Our target was an SMI1/KNR4 family protein from Streptomyces.

Target sequence: MSNDVIAAWDRIESRMRLHPPAYPVPPGASDELIAEVEAEFGFLLPADLRTLWRRCGGPVGPLTPEGEVLLGVRQTLDTYHLLKHPGAWETKWIPFTADEPDDPFSGTFIDAVTGLIGSWNRQDFSQLYDVDSTLTGYLTEVADELR

Starting antibody Fv, with heavy (HC) and light (LC) chains each numbered sequentially: VH: DVQLQESGPSLVKPSQTLSLTCSVTGDSNPYSFYSWIRKFPGNRLEYMGFVDYEDDTFYNPSLKSRISITRDTSKNQYYLDLNSVTTEDTATYYCANGGLGYWGQGTLVTVSA VL: DIVLTQSPATLSVTPGNSVSLSCRASQSVRINLHWYQQKSHESPRLLIKYAKTLESGIPSRFSGSGSGTDFTLSINSVETEDFGMYFCQQSKKKNRTFGGGTKLEIK

Predicted structure:
Amino acid sequence: MSNDVIAAWDRIESRMRLHPPAYPVPPGASDELIAEVEAEFGFLLPADLRTLWRRCGGPVGPLTPEGEVLLGVRQTLDTYHLLKHPGAWETKWIPFTADEPDDPFSGTFIDAVTGLIGSWNRQDFSQLYDVDSTLTGYLTEVADELR
Amino acid sequence: DVQLQESGPSLVKPSQTLSLTCSVTGDSNPYSFYSWIRKFPGNRLEYMGFVDYEDDTFYNPSLKSRISITRDTSKNQYYLDLNSVTTEDTATYYCANGGLGYWGQGTLVTVSA
Amino acid sequence: DIVLTQSPATLSVTPGNSVSLSCRASQSVRINLHWYQQKSHESPRLLIKYAKTLESGIPSRFSGSGSGTDFTLSINSVETEDFGMYFCQQSKKKNRTFGGGTKLEIK
Repeated sequence: MSNDVIAAWDRIESRMRLHPPAYPVPPGASDELIAEVEAEFGFLLPADLRTLWRRCGGPVGPLTPEGEVLLGVRQTLDTYHLLKHPGAWETKWIPFTADEPDDPFSGTFIDAVTGLIGSWNRQDFSQLYDVDSTLTGYLTEVADELR
Repeated sequence: DVQLQESGPSLVKPSQTLSLTCSVTGDSNPYSFYSWIRKFPGNRLEYMGFVDYEDDTFYNPSLKSRISITRDTSKNQYYLDLNSVTTEDTATYYCANGGLGYWGQGTLVTVSA
Repeated sequence: DIVLTQSPATLSVTPGNSVSLSCRASQSVRINLHWYQQKSHESPRLLIKYAKTLESGIPSRFSGSGSGTDFTLSINSVETEDFGMYFCQQSKKKNRTFGGGTKLEIK
């Protein structure tokens, strides 16, 4: 659950502190910032994502040498607006990573209804997905790749 | 249904510019990206790049100095220009949508003196 | 660039039998792996998107599995129309890449 997210993140963070990435580990985001962004979304964001943001406000990464960057709290909102086009994006899909945070093209999202993970790409917006993965599952896979 | 059709020369001389057109019908999505892909003799596929709905592009780094992908939205047409071609550019050229779900029929371009 | 390695290069099968085709990525692409069929003188045809999702109009004898670096396309009870080339393609990066292909041929 939320503790599992923190445990998976701590594994990733420890490796990144030894080998700092282009976006080094930032402080956690304030509760006020998270609430402000949640209000702009207009619906409750996944608890695991909020837990991660309190630990690390982003951006941070790439999470692996060839991986994605974890978006900052406001970058998630900005990326959501970039992706939200009629007929192409489900309203409650929340992008939380991107290949490049300042010019996002592809990444990973979390479904705010189910807590499950999908992939997004601006070229096709096809996000049919393996419904077995969670935020903890995503972060665990990242941590395992860093081994 | 989205339909794509490539057109242009089938023979180009070395050092010239290869110019192809992709004509698109039936795409009602104003946010679509369009891509160019080529298939070499021997069945090797190479992604060449895309142009998006804001005229932003991506080019395969192996082609970056030679390639240009542009569009004319009034004609619903997308263009490939590949400069300074050699015989190694002989391939079947395809246009496709952003997700590569819809492809044109392909056009064989031979580069020969 | 993400390198996709397909094996085997050629697979001979008697119609009615089942086969599996392999695609291995040089780094994780999670579910961003797609399968295409290309018959002689035709354009590539999308079969499977995002590792497992069957494209509309594709027969249910086709299925995909895998995540990360190891992916499989399965064809249950191969039909004569299934012979041709099969390619995997990744969309994790802007620079999409394709595998070298597997030729499925009659035994």

Nothing here was measured; structures and binding effects alike were computational predictions.

## Variant 1: HC 52 and LC 91

We looked first at HC Asp52Tyr + LC Ser91Lys, and the prediction was much weaker binding. Originally, HC Asp52 grazed target Arg122, and the LC Ser91 backbone hydrogen-bonded to target Asn121. The variant could not be placed reliably, so contacts offered no explanation. The starting design remained the parent.

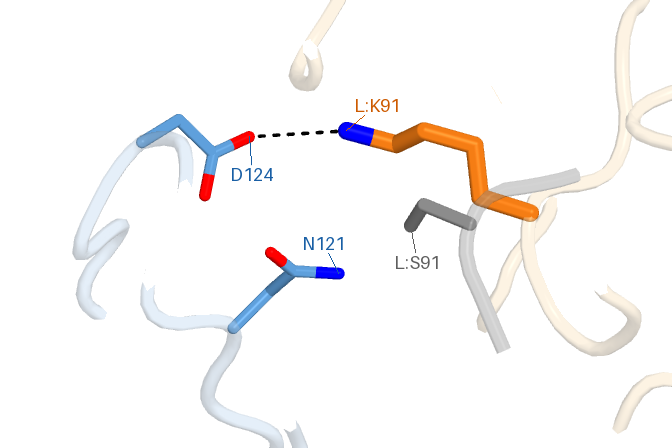
LC Ser91Lys near target Asn121 and Asp124, with the old side chain gray, the new one orange and target residues blue. The close-ups each come from a single predicted structure, whose polar contacts are dashed; the text counts only contacts that most of the models share.

## Variant 2: LC 96

As far as predicted binding went, LC Arg96Leu was beneficial. This CDR-L3 arginine had hydrogen-bonded to target Gln123 and formed a salt bridge with Asp124; leucine merely brushed target Phe105 and Gln123. Heavy-chain hydrogen bonds to target Gln123 also disappeared, but LC Asn32, Tyr50 and Ser91 gained contacts with target Asn121, which may have outweighed the losses. This became the parent.

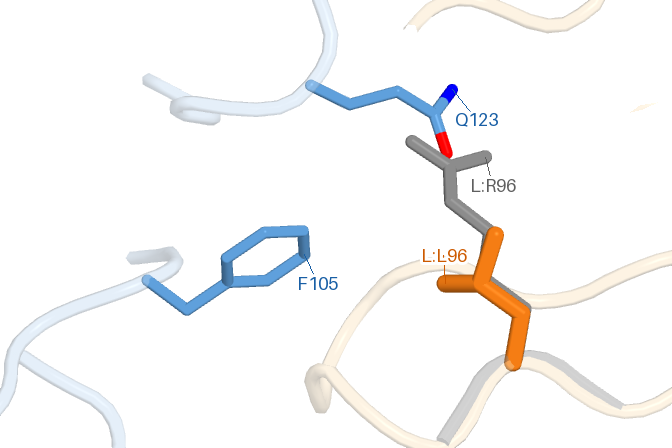
LC Arg96Leu near target Phe105 and Gln123, with the old binder overlaid on the new pose.

## Variant 3: HC 33 and LC 91

In silico, HC Phe33Leu + LC Ser91Thr lowered affinity. Threonine preserved serine's hydrogen bonds to target Asn121, while the CDR-H1 leucine traded packing on target Arg122 for Phe105 and Gln123. Losing an aromatic ring against arginine was a plausible cost, though neither mutation was tested alone. We kept the parent.

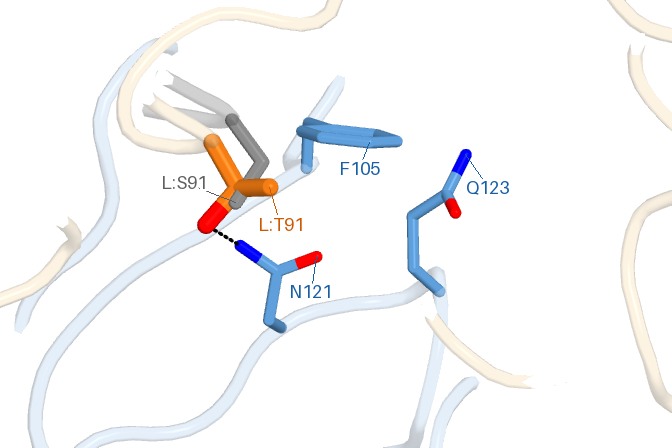
LC Ser91Thr beside target Phe105, Asn121 and Gln123.

## Variant 4: LC 50

Next came LC Tyr50His, predicted to reduce binding. This CDR-L2 tyrosine lay against target Asn121, Asp124, Ser126 and Tyr129. Histidine kept the hydrogen bond to target Asp124 and added one to Ser126, but packed only against Ser126 and Leu128. Broad coverage seemed to matter more than an extra bond, and tyrosine stayed.

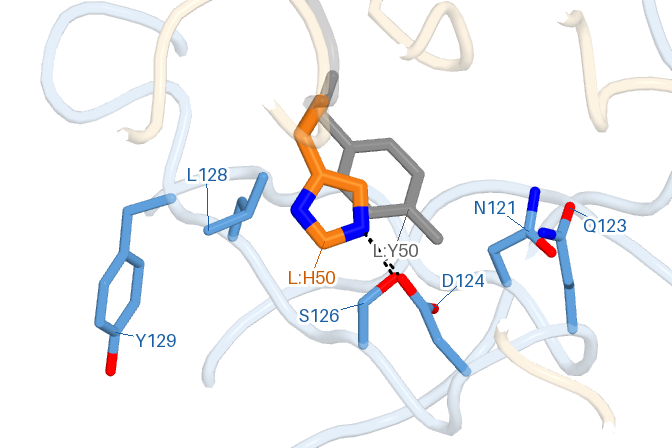
LC Tyr50His among target Asn121, Asp124, Ser126, Leu128 and Tyr129.

## Variant 5: LC 32 and 91

For modelled binding, LC Asn32Asp + LC Ser91Asp was roughly neutral. Both side-chain hydrogen bonds to target Asn121 vanished, although the backbone bond from LC 91 survived. New contacts from LC Ser28 to target Pro65 and Glu66 perhaps compensated. The parent was unchanged.

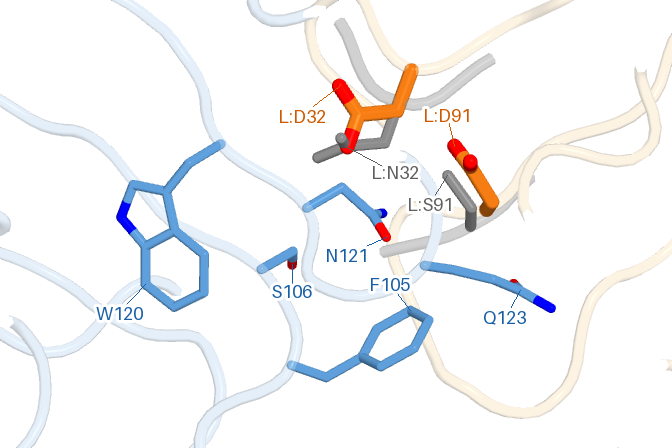
LC Asn32Asp + LC Ser91Asp near target Ser106, Asn121 and Gln123.

## Variant 6: LC 32

Computed affinity fell with LC Asn32Tyr. The CDR-L1 asparagine had hydrogen-bonded to target Asn121. Tyrosine instead rested against target Ser106, Ser119 and Asn121 and bonded to the backbones of Gly107 and Trp120, while LC Tyr50 lost its packing against target Asp124. The larger ring may have disturbed its neighbour, and it was not kept.

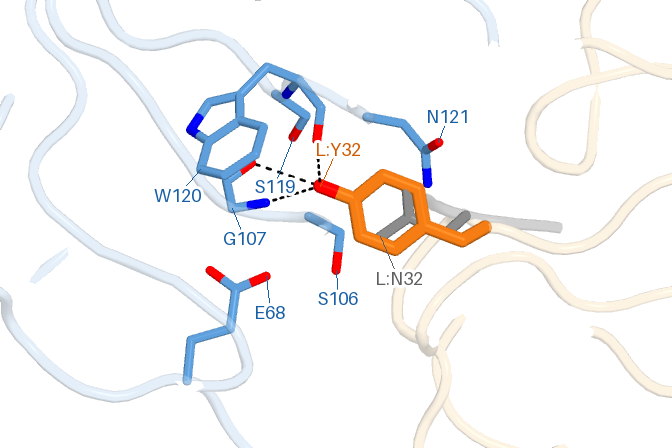
LC Asn32Tyr among target Ser106, Gly107, Ser119, Trp120 and Asn121.

## Variant 7: LC 92 and 93

We then looked at LC Lys92Tyr + LC Lys93Phe, and the predicted call was weaker binding. At LC 92, a hydrogen bond to the target's Glu66 backbone gave way to one with Glu68. At LC 93, a salt bridge to target Glu100 became packing against Asp99. These acidic loops probably suited positive side chains better, but the two effects could not be separated. Both lysines stayed.

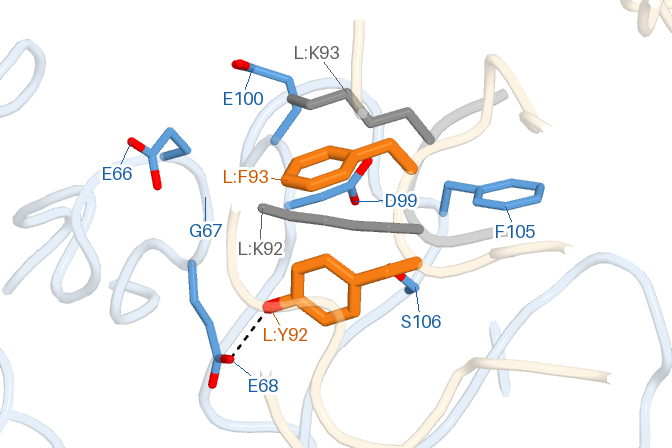
LC Lys92Tyr + LC Lys93Phe near target Glu66, Glu68, Asp99 and Glu100.

## Variant 8: LC 30

Where predicted binding was concerned, LC Arg30Gly helped. Arginine had touched target Thr108 and hydrogen-bonded to Ser119, whereas glycine only skimmed target Glu66. Elsewhere, HC Gly99 and LC Gln89 gained hydrogen bonds to target Gln123, and LC Ser28 met target Pro65. Removing the long side chain may have let the loops settle better, despite some lost contacts. We carried this forward.

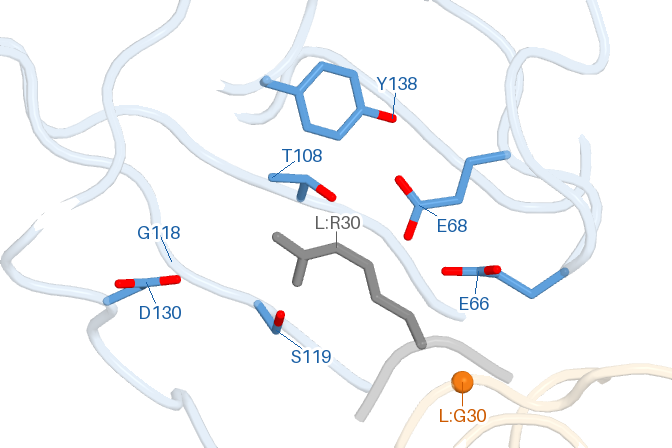
LC Arg30Gly with target Glu66, Thr108 and Ser119.

## Variant 9: LC 50 and 94

In silico, LC Tyr50Ser + LC Lys94Ile lowered affinity sharply. Serine made no lasting contact where tyrosine had covered target Asn121, Asp124, Ser126 and Leu128. Isoleucine still leaned on target Phe105 but could not replace lysine's salt bridge to Asp103. Either loss could have been costly, and the parent stood.

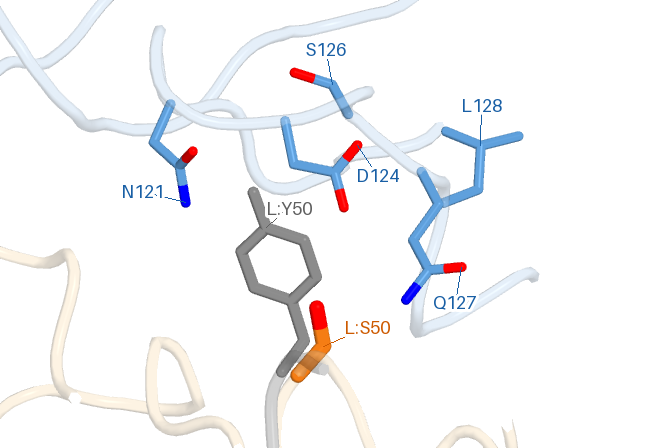
LC Tyr50Ser near target Asn121, Asp124, Ser126 and Leu128.

## Variant 10: HC 34 and LC 93

For HC Tyr34Ser + LC Lys93Arg, the prediction was enhanced binding. Neither residue at HC 34 contacted the target consistently, although neighbouring HC Phe33 gained packing against target Phe105. At LC 93, lysine had rested against target Asp99, and arginine hydrogen-bonded to its backbone. Either mutation might have been responsible, and both entered the parent.

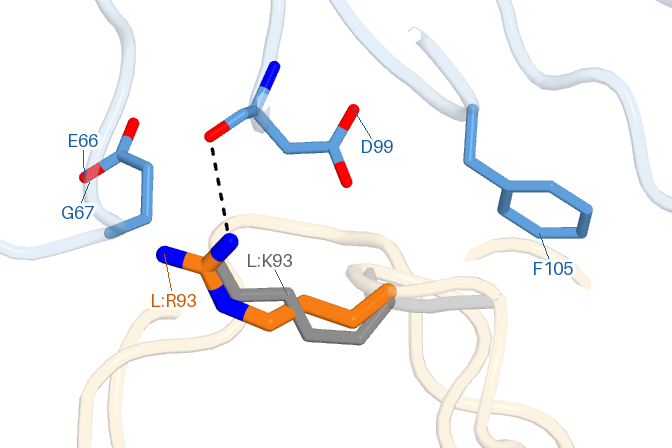
LC Lys93Arg beside target Glu66, Asp99 and Phe105.

## Variant 11: HC 100

As for modelled binding, HC Leu100Ile was detrimental. This CDR-H3 leucine had scarcely reached target Gln123, and isoleucine packed against it. Among other shifts, HC Phe33 lost target Phe125, and LC Lys49 lost its salt bridge to target Asp124. Branching nearer the backbone may have nudged the interface. Leucine stayed.

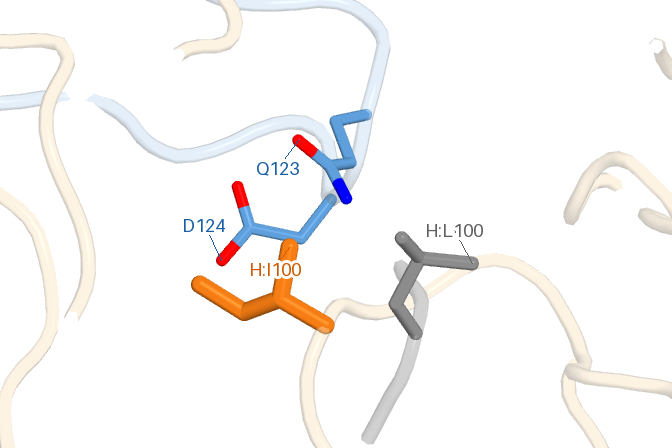
HC Leu100Ile beside target Gln123 and Asp124.

## Variant 12: LC 93

Computed affinity dropped with LC Arg93Thr. Arginine's hydrogen bond to the target's Asp99 backbone disappeared, leaving only glancing contact with Asp99 and Phe105. Threonine was probably too short to span the gap, and it offered these acidic loops no positive charge. We retained arginine.

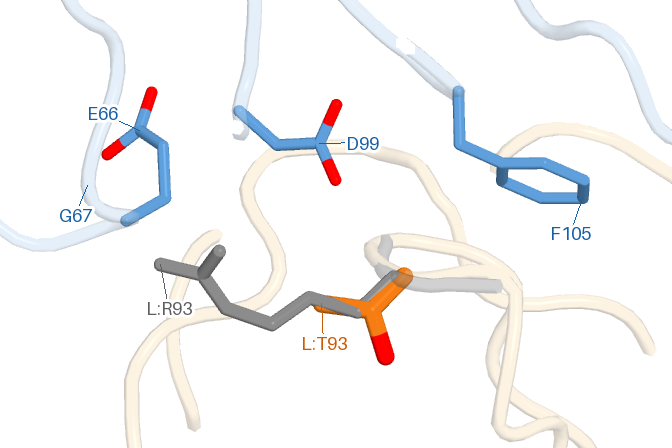
LC Arg93Thr near target Glu66, Asp99 and Phe105.

## Variant 13: HC 33 and LC 50

We turned to HC Phe33Tyr + LC Tyr50His, which was predicted to weaken binding. The new HC tyrosine kept phenylalanine's packing and added a hydrogen bond to target Arg122. Of LC Tyr50's contacts, histidine retained only the bond to target Ser126. Having already fared worse alone, histidine was the likelier cause. Neither mutation was kept.

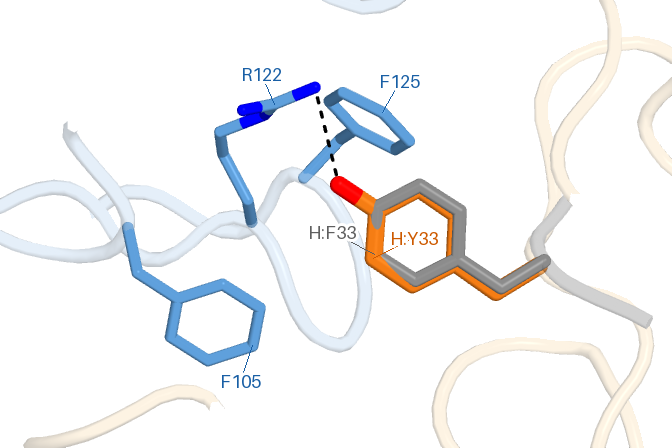
HC Phe33Tyr among target Phe105, Arg122 and Phe125.

## Variant 14: HC 99 and LC 50

As far as predicted binding went, HC Gly99Ile + LC Tyr50Asp was strongly detrimental. Isoleucine kept glycine's backbone bond to target Gln123 and added packing against Gln123 and Asp124. Aspartate gave up tyrosine's contacts, touched target Gln127 and put a negative charge beside Asp124. Repulsion and lost coverage were plausible causes, though isoleucine may have contributed. The parent remained.

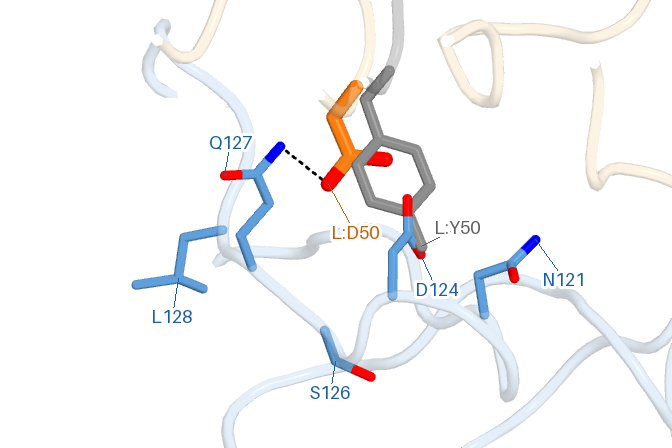
LC Tyr50Asp near target Asn121, Asp124, Ser126, Gln127 and Leu128.

## What the predictions favored

The best design was variant 10, carrying HC Tyr34Ser + LC Arg30Gly + LC Lys93Arg + LC Arg96Leu. Its interface was modelled with confidence, and its predicted binding was far better than the starting design's.

Final sequence: VH: DVQLQESGPSLVKPSQTLSLTCSVTGDSNPYSFSSWIRKFPGNRLEYMGFVDYEDDTFYNPSLKSRISITRDTSKNQYYLDLNSVTTEDTATYYCANGGLGYWGQGTLVTVSA VL: DIVLTQSPATLSVTPGNSVSLSCRASQSVGINLHWYQQKSHESPRLLIKYAKTLESGIPSRFSGSGSGTDFTLSINSVETEDFGMYFCQQSKRKNLTFGGGTKLEIK

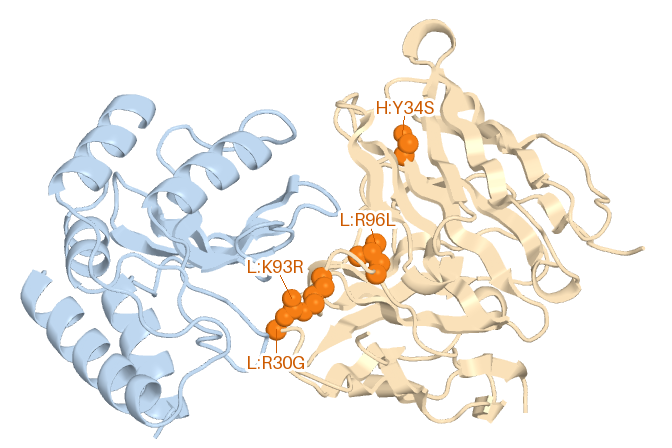
The final complex, with the target pale blue, the binder pale orange and side chains that differ from the start as orange spheres.

So what did this target want? The predictions favored broad aromatic contacts: LC Tyr50 across target Asn121, Asp124 and Leu128, and HC Phe33 against target Phe105, Arg122 and Phe125. They favored long, positive side chains at LC 92 to 94, facing target Glu68, Asp99 and Asp103. Compact polar residues at LC 32 and 91 bonded to target Asn121, while LC Gln89 and the HC Gly99 backbone held target Gln123.

Positive charge was not welcome everywhere, since glycine at LC 30 and leucine at LC 96 each outperformed arginine. The predictions argued against tyrosine at LC 32, threonine at LC 93 and isoleucine at HC 100. Above all, every variant that replaced LC Tyr50 was predicted to bind less well.